# Side-chain replacements in an antibody Fv against thioredoxin-2

The starting design was an antibody Fv modelled against a patch of loops and neighbouring helices on thioredoxin-2 from Burkholderiales. All structures and effects on binding described here were computed, and none was measured.

Target sequence: MTDFSTQTNPAAPDDRSWVVCLCAEWCGACREYRPLFEQVARAHAQFRFAWVDIEDHAELADEFDVETFPTLLIAGTDGTRFLGPLLPHAETLARLLGALQPAQPSAPEVATLLDALGREPAGFSVA

Starting design: VH: QITLKESGPTLVKPTQTLTLTCSFSGFSLSTEGVIVGWIRQPPGKALEWLALIFDKGGKHHTTSLKTRLTISKDTSKNQVVLTMTNMDPVDTATYYCARALKNLERGSLYVDIWGQGTTVTVSS VL: ELVLTQPPSVSAAPGQKVTISCSGSSSHIGRDDVSWYQQLPGTAPKLLIYDNNNRPSGIPDRFSGSKSGTSATLGITGLQTGDEADYYCGTWKDSLIFVVFGGGTELTVL

The two are predicted to dock like this:
Amino acid sequence: MTDFSTQTNPAAPDDRSWVVCLCAEWCGACREYRPLFEQVARAHAQFRFAWVDIEDHAELADEFDVETFPTLLIAGTDGTRFLGPLLPHAETLARLLGALQPAQPSAPEVATLLDALGREPAGFSVA
Amino acid sequence: QITLKESGPTLVKPTQTLTLTCSFSGFSLSTEGVIVGWIRQPPGKALEWLALIFDKGGKHHTTSLKTRLTISKDTSKNQVVLTMTNMDPVDTATYYCARALKNLERGSLYVDIWGQGTTVTVSS
Amino acid sequence: ELVLTQPPSVSAAPGQKVTISCSGSSSHIGRDDVSWYQQLPGTAPKLLIYDNNNRPSGIPDRFSGSKSGTSATLGITGLQTGDEADYYCGTWKDSLIFVVFGGGTELTVL
């Protein structure tokens, strides 16, 4: 009899990189983009996707000095791979995720945001 | 009856920091959907947006001046404060406190109430 | 780059009609709503029109606004000498997080 998997799957720390959209509900482009962002999230399970409203979470978002919506952050424990504005298209994000740059050291505001996401993922996660 | 009143110095020297306060009456800064900020007008010139603070506390500054501007809100005093560093004679203008409203469905924002303005001269 | 262009001046006699245009320089005023402000000499601006064609309470109906694709227009009928002022259009670019004002139009009532 083949050994069935008796190894328990304890809740391992989730170490997948985050894909974060910094946006605002008052922005029409953001409201139109959110379903496309969620579509990309469903197709890319290797990442954790978060939506951060810059007004609801001003204490986290103000340090990013966001000037254009949508603004995307792709980062994890190994650093930041992308931070900047992105055209609001599902295929643009999918292409970016397929061709990520090497990680760079994360700015302090990125580390703070990722820590907040990790502590309360249900408050920010999409899907 | 809603009023916005600017206060602060009317004369500053080059390189000094300008601090302006706007006091609001007739509504609360904690009111949902209310955006407050500052607009200036140099003598004989057009209006120029400086900074906004949203009802939930998000702050936004005009890009060309953002390293020189700080905006803050004190809801307990019903006041908004603008600080602008490294003043220069070209910053001579009338500074207006403003209240804006947004329409989420249209994605629009417009200034519905202006303060009387305070004229700041930057001169050695 | 987003610039709102207005004619620098317009004039008309009392009782006449005048229009003031507002157009974008590098992107048209397509989806963005326009507001209009009156600035009487020596005073703060005052809202005349919001969301293209709405008047706030207290603005007489001889002030009107319209938008057609790439431009917006403020119309003033029954001109009075008290209408002599500077008029500004404004718009909000929510995806670029900033407010734009036109250069202003000086209305002279002769």

Numbering is sequential along each chain. Antibody residues are labelled VH or VL, and unlabelled residues belong to the target.

The target's Trp26 lay among VH Phe54, VH Lys102, VH Leu104 and several CDR-L3 side chains. CDR-H2 faced the acidic Glu55, Asp56 and Asp62, while VH Lys66 in the framework formed salt bridges with Asp65 and Glu67. Each variant was made from, and compared with, the best design so far, called the working design.

## CDR-H2 and the acidic patch

The first variant had tyrosine in place of VH Gly58, which only grazed Glu55, Ala58 and Asp62. Predicted affinity was essentially unchanged, so glycine stayed. The tyrosine lay against Ile54, Ala58, Ala61 and Asp62 and hydrogen-bonded to the backbone of Val66. Losses elsewhere, including the salt bridge from VH Lys66 to Glu67, may have offset these gains.

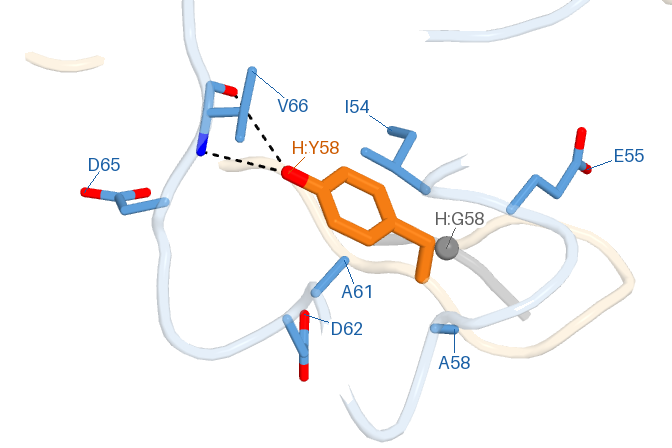
Tyrosine (orange) in place of VH Gly58 (gray), with target residues including Ile54, Ala58, Asp62 and Val66 in blue. Each close-up shows one of several predicted models, with close polar atoms joined by dashes; the discussion ignores those that don't recur across predictions.

Next came asparagine in place of VH His60, a hydrogen-bond partner of Glu55. Predicted affinity fell sharply, and histidine was retained. The variant could not be placed reliably on the target, so its contacts offered no explanation.

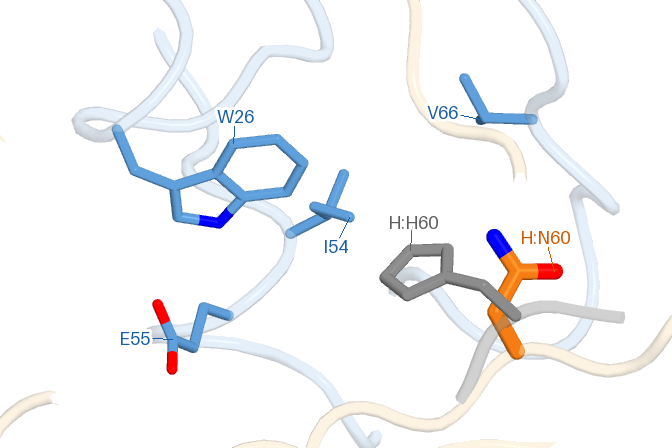
Asparagine in place of VH His60, with target Trp26, Ile54, Glu55 and Val66.

## Trp26 and the surrounding CDRs

Tryptophan in place of VH Asp55 altered a CDR-H2 position that had no consistent contact with the target. Predicted affinity rose, and this variant became the working design. The new indole rested against Trp26, and VH Lys102 gained a hydrogen bond to that residue's backbone. Burying aromatic surface probably helped, as might removing a negative charge near an acidic patch.

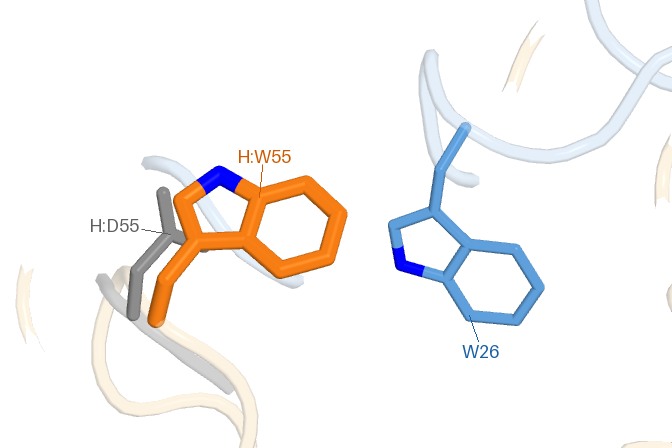
Tryptophan in place of VH Asp55, with target Trp26.

In CDR-L3, tyrosine was tried in place of VL Trp92, which leaned on Trp26. The replacement was predicted to be damaging and was dropped. Tyrosine hardly reached Trp26, and the hydrogen bonds from VH His60 to Glu55 and from VH Lys102 to Trp26 disappeared. The smaller ring apparently could not fill the same space.

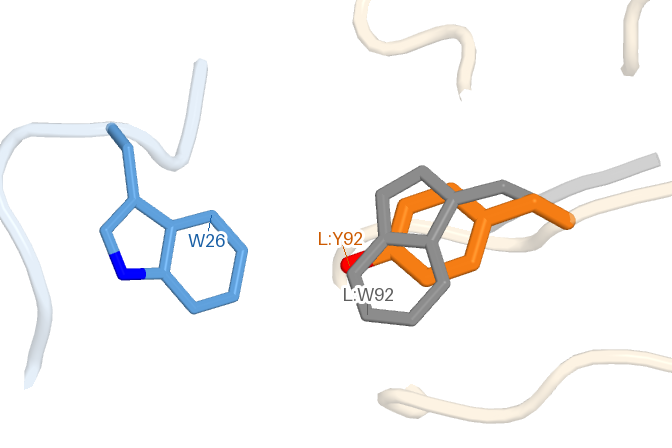
Tyrosine in place of VL Trp92, with target Trp26.

Another variant carried glutamate in place of VH Thr31, a CDR-H1 residue with no lasting target contact. It was predicted to be tolerated, without benefit, and was not adopted. Glutamate found no partner either, which probably explained the indifference.

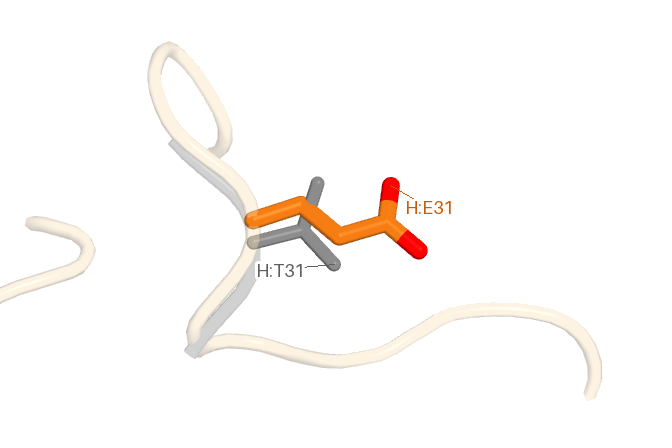
Glutamate in place of VH Thr31, with no target residue close enough to be drawn.

Valine in place of VH Lys102 changed a CDR-H3 residue that lay along Trp26 and hydrogen-bonded to its backbone. Predicted affinity decreased, so lysine remained. Valine only brushed Trp26, although VL Leu96 gained contact with Thr68. A short, branched side chain presumably lacked both the reach of lysine's hydrocarbon stem and its hydrogen-bonding tip.

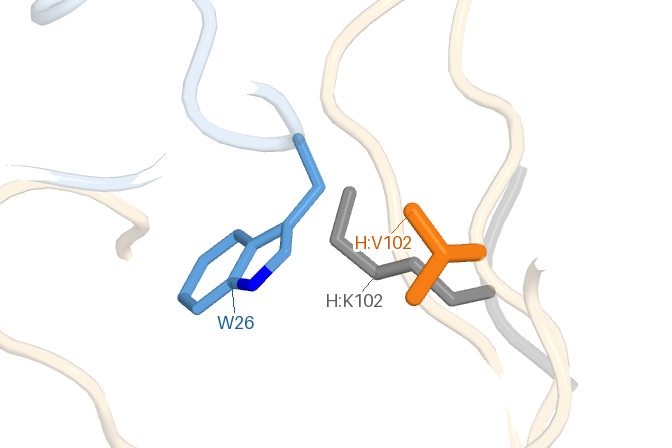
Valine in place of VH Lys102, with target Trp26.

Lysine was then put in place of VL Ser95, whose backbone hydrogen-bonded to that of Phe69. Predicted affinity fell, and the variant was set aside. The lysine contacted Ala29, but the backbone pairing was gone, as was the bond from VH Lys102 to Trp26. Accommodating the long side chain may have shifted CDR-L3.

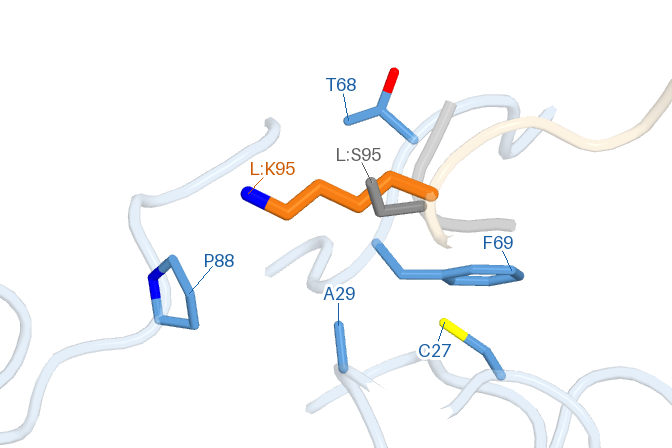
Lysine in place of VL Ser95, with target residues including Cys27, Ala29 and Phe69.

## The VH loops at Glu55 and Trp26

Serine was tried in place of VH Gly58, which by then made a backbone hydrogen bond to Glu55. Predicted affinity increased, and serine entered the working design. It both nestled against Glu55 and hydrogen-bonded to it. The backbones of VH Trp55, VH Lys56 and VH Gly57 also gained bonds to Glu55, while VH His60 lost its own. The small polar side chain seemed to organize the loop around the glutamate.

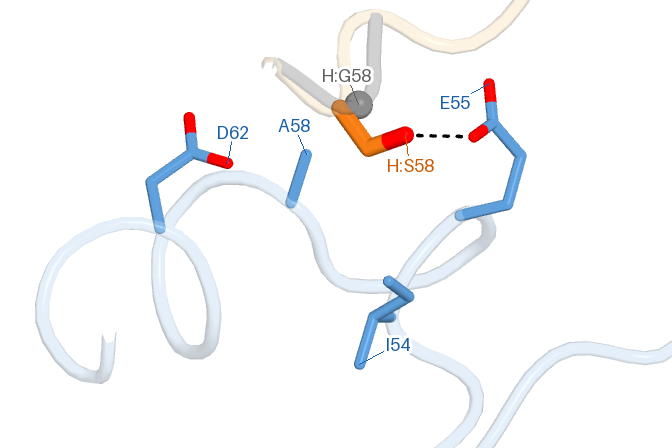
Serine in place of VH Gly58, with target Ile54, Glu55, Ala58 and Asp62.

In CDR-H3, phenylalanine went in place of VH Leu104, which touched Trp26 and bonded through its backbone to Arg31. This replacement was predicted to be advantageous and was carried forward. Phenylalanine kept both interactions and also reached Glu25, while VH Trp55 settled against Glu55. The broader ring probably covered more of the surface beside Trp26.

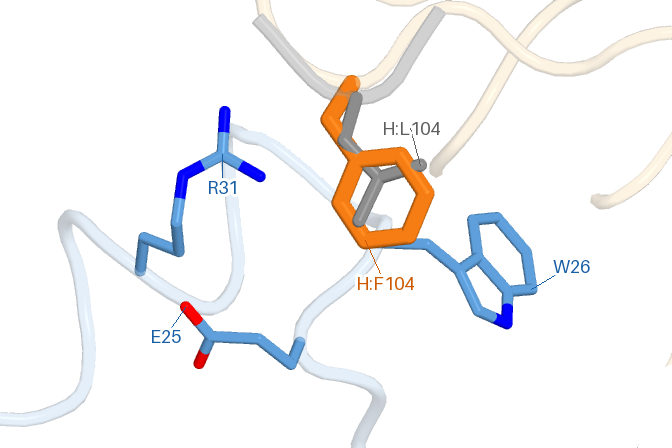
Phenylalanine in place of VH Leu104, with target Glu25, Trp26 and Arg31.

Phenylalanine was also tried in place of VH His60, now only in glancing contact with Ile54 and Val66. Predicted affinity decreased, and histidine stayed. The new ring pressed against Trp26 and Ile54, and VH Ser58 gained a bond to the backbone of Ile54. However, that serine no longer sat snugly against Glu55, and the backbone bonds from VH Gly57 to Glu55 and from VH Lys59 to Asp62 were lost. The larger, nonpolar ring may have displaced CDR-H2.

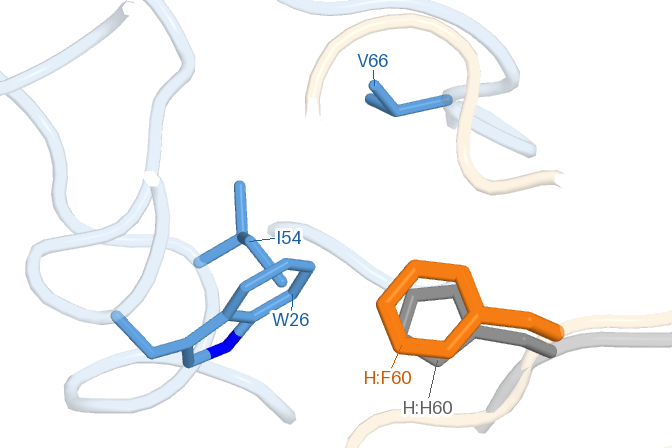
Phenylalanine in place of VH His60, with target Trp26, Ile54 and Val66.

## Along CDR-L3 and CDR-H2

Arginine in place of VL Leu96 brought a positive charge to a position that skimmed Glu67 and Thr68. Predicted affinity held about level, and leucine was kept. Arginine touched the same residues just as lightly and formed no salt bridge, suggesting that a nearby opposite charge was not enough.

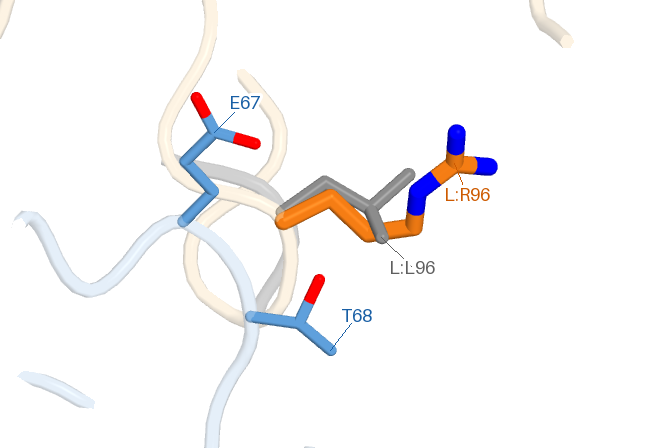
Arginine in place of VL Leu96, with target Glu67 and Thr68.

Glycine was put back in place of VH Ser58, which lay against Glu55 and hydrogen-bonded to it. The reversal was predicted to be damaging, so serine remained. Glycine made its own backbone bond to Glu55, but those from VH Lys56 and VH Gly57 vanished, and VH Trp55 lost its close fit there. This supported the idea that serine steadied the whole turn.

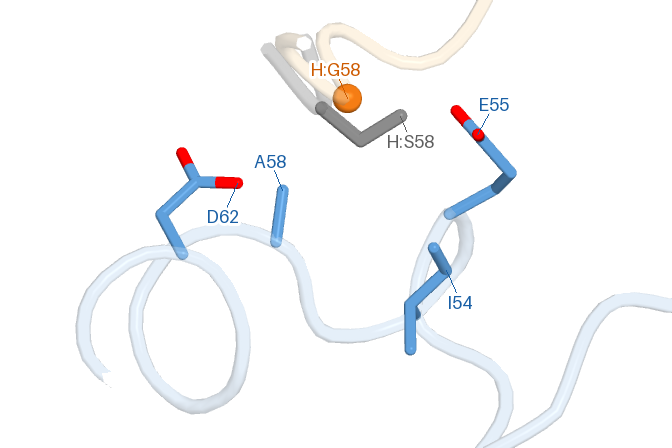
Glycine in place of VH Ser58, with target Ile54, Glu55, Ala58 and Asp62.

The next variant had threonine in place of VL Ser95, the backbone partner of Phe69. Predicted affinity rose, and the working design took on the replacement. The backbone pairing persisted, and VH Lys59 made closer contact with Asp62. Threonine's branched side chain may have stiffened the loop without lysine's length, though the local contacts did not explain the gain.

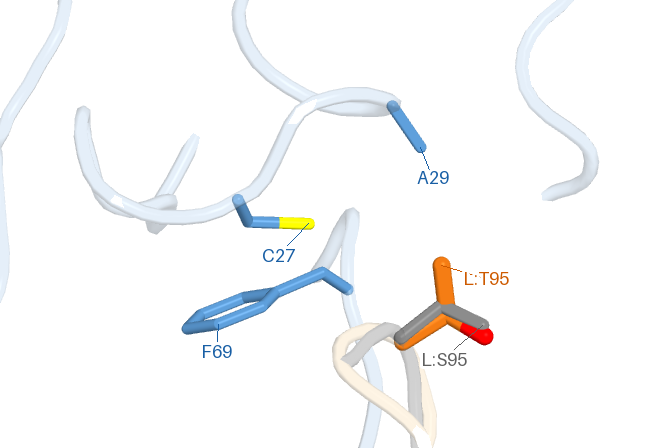
Threonine in place of VL Ser95, with target Cys27, Ala29 and Phe69.

On this background, phenylalanine was again put in place of VH His60, which still grazed Ile54 and Val66. Predicted affinity fell, and the variant was discarded. The ring met Trp26 and Ile54 as before, but VH Lys59 lost its close fit against Asp62, and VH Thr63 lost a hydrogen bond to Glu67. Extra local contact again seemed to come at its neighbours' expense.

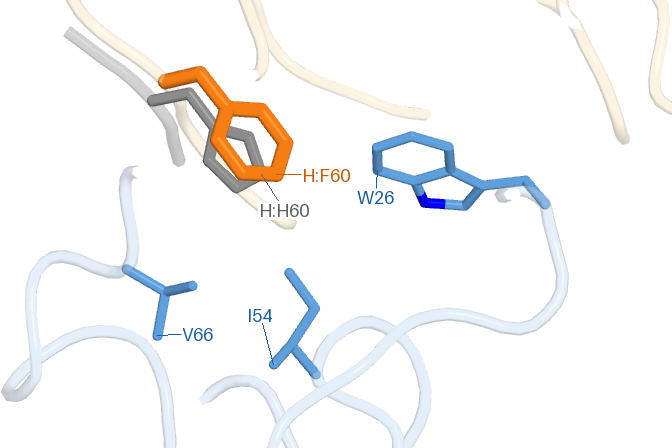
Phenylalanine in place of VH His60, shown with Trp26, Ile54 and Val66 of the target.

## CDR-H3 away from the contact surface

Phenylalanine in place of VH Val111 changed a residue with no persistent target contact. Predicted affinity increased, and the replacement was kept. Phenylalanine made no such contact either, so the interface gave no direct explanation. Better support for CDR-H3 within the antibody was one possibility.

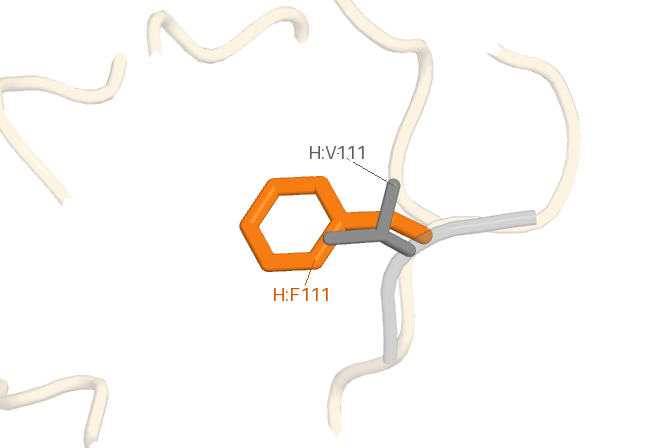
Phenylalanine in place of VH Val111, with no target residue near enough to be shown.

## The interface as a whole

The best design combined VH Trp55, VH Ser58, VH Phe104, VH Phe111 and VL Thr95. Its predicted affinity was far above that of the start, and its interface was modelled with confidence.

Final design: VH: QITLKESGPTLVKPTQTLTLTCSFSGFSLSTEGVIVGWIRQPPGKALEWLALIFWKGSKHHTTSLKTRLTISKDTSKNQVVLTMTNMDPVDTATYYCARALKNFERGSLYFDIWGQGTTVTVSS VL: ELVLTQPPSVSAAPGQKVTISCSGSSSHIGRDDVSWYQQLPGTAPKLLIYDNNNRPSGIPDRFSGSKSGTSATLGITGLQTGDEADYYCGTWKDTLIFVVFGGGTELTVL

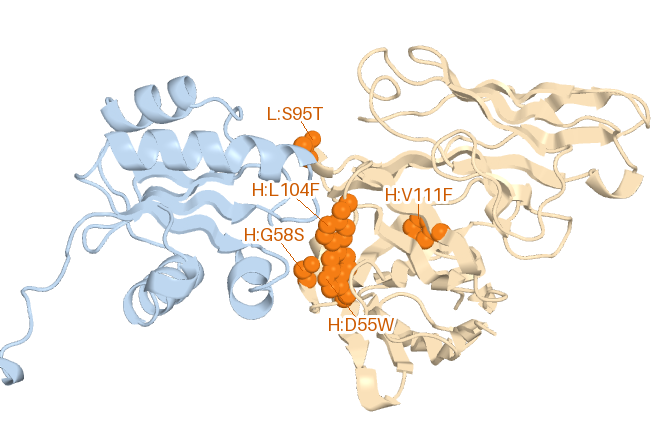
The final complex, with the target pale blue, the antibody pale orange and side chains that differ from the start as orange spheres.

The predictions favoured surrounding Trp26 with large side chains: aromatics at VH 54, 55 and 104, tryptophan at VL 92 and lysine at VH 102. At Glu55 they favoured a turn rich in backbone hydrogen bonds, with serine at VH 58. Lysines at VH 56, 59 and 66 paired with the neighbouring acids, although they were never varied. Near Phe69, threonine at VL 95 preserved the backbone pairing, and VL Ile97 supplied hydrophobic contact. Away from the target, phenylalanine was preferred to valine at VH 111.

The predictions argued against shrinking VL Trp92 or VH Lys102, placing lysine at VL 95, returning VH 58 to glycine, or exchanging VH His60 for asparagine or phenylalanine. Added charges that found no partner brought no predicted gain, and neither did bulky rings that won new contacts while disrupting existing ones.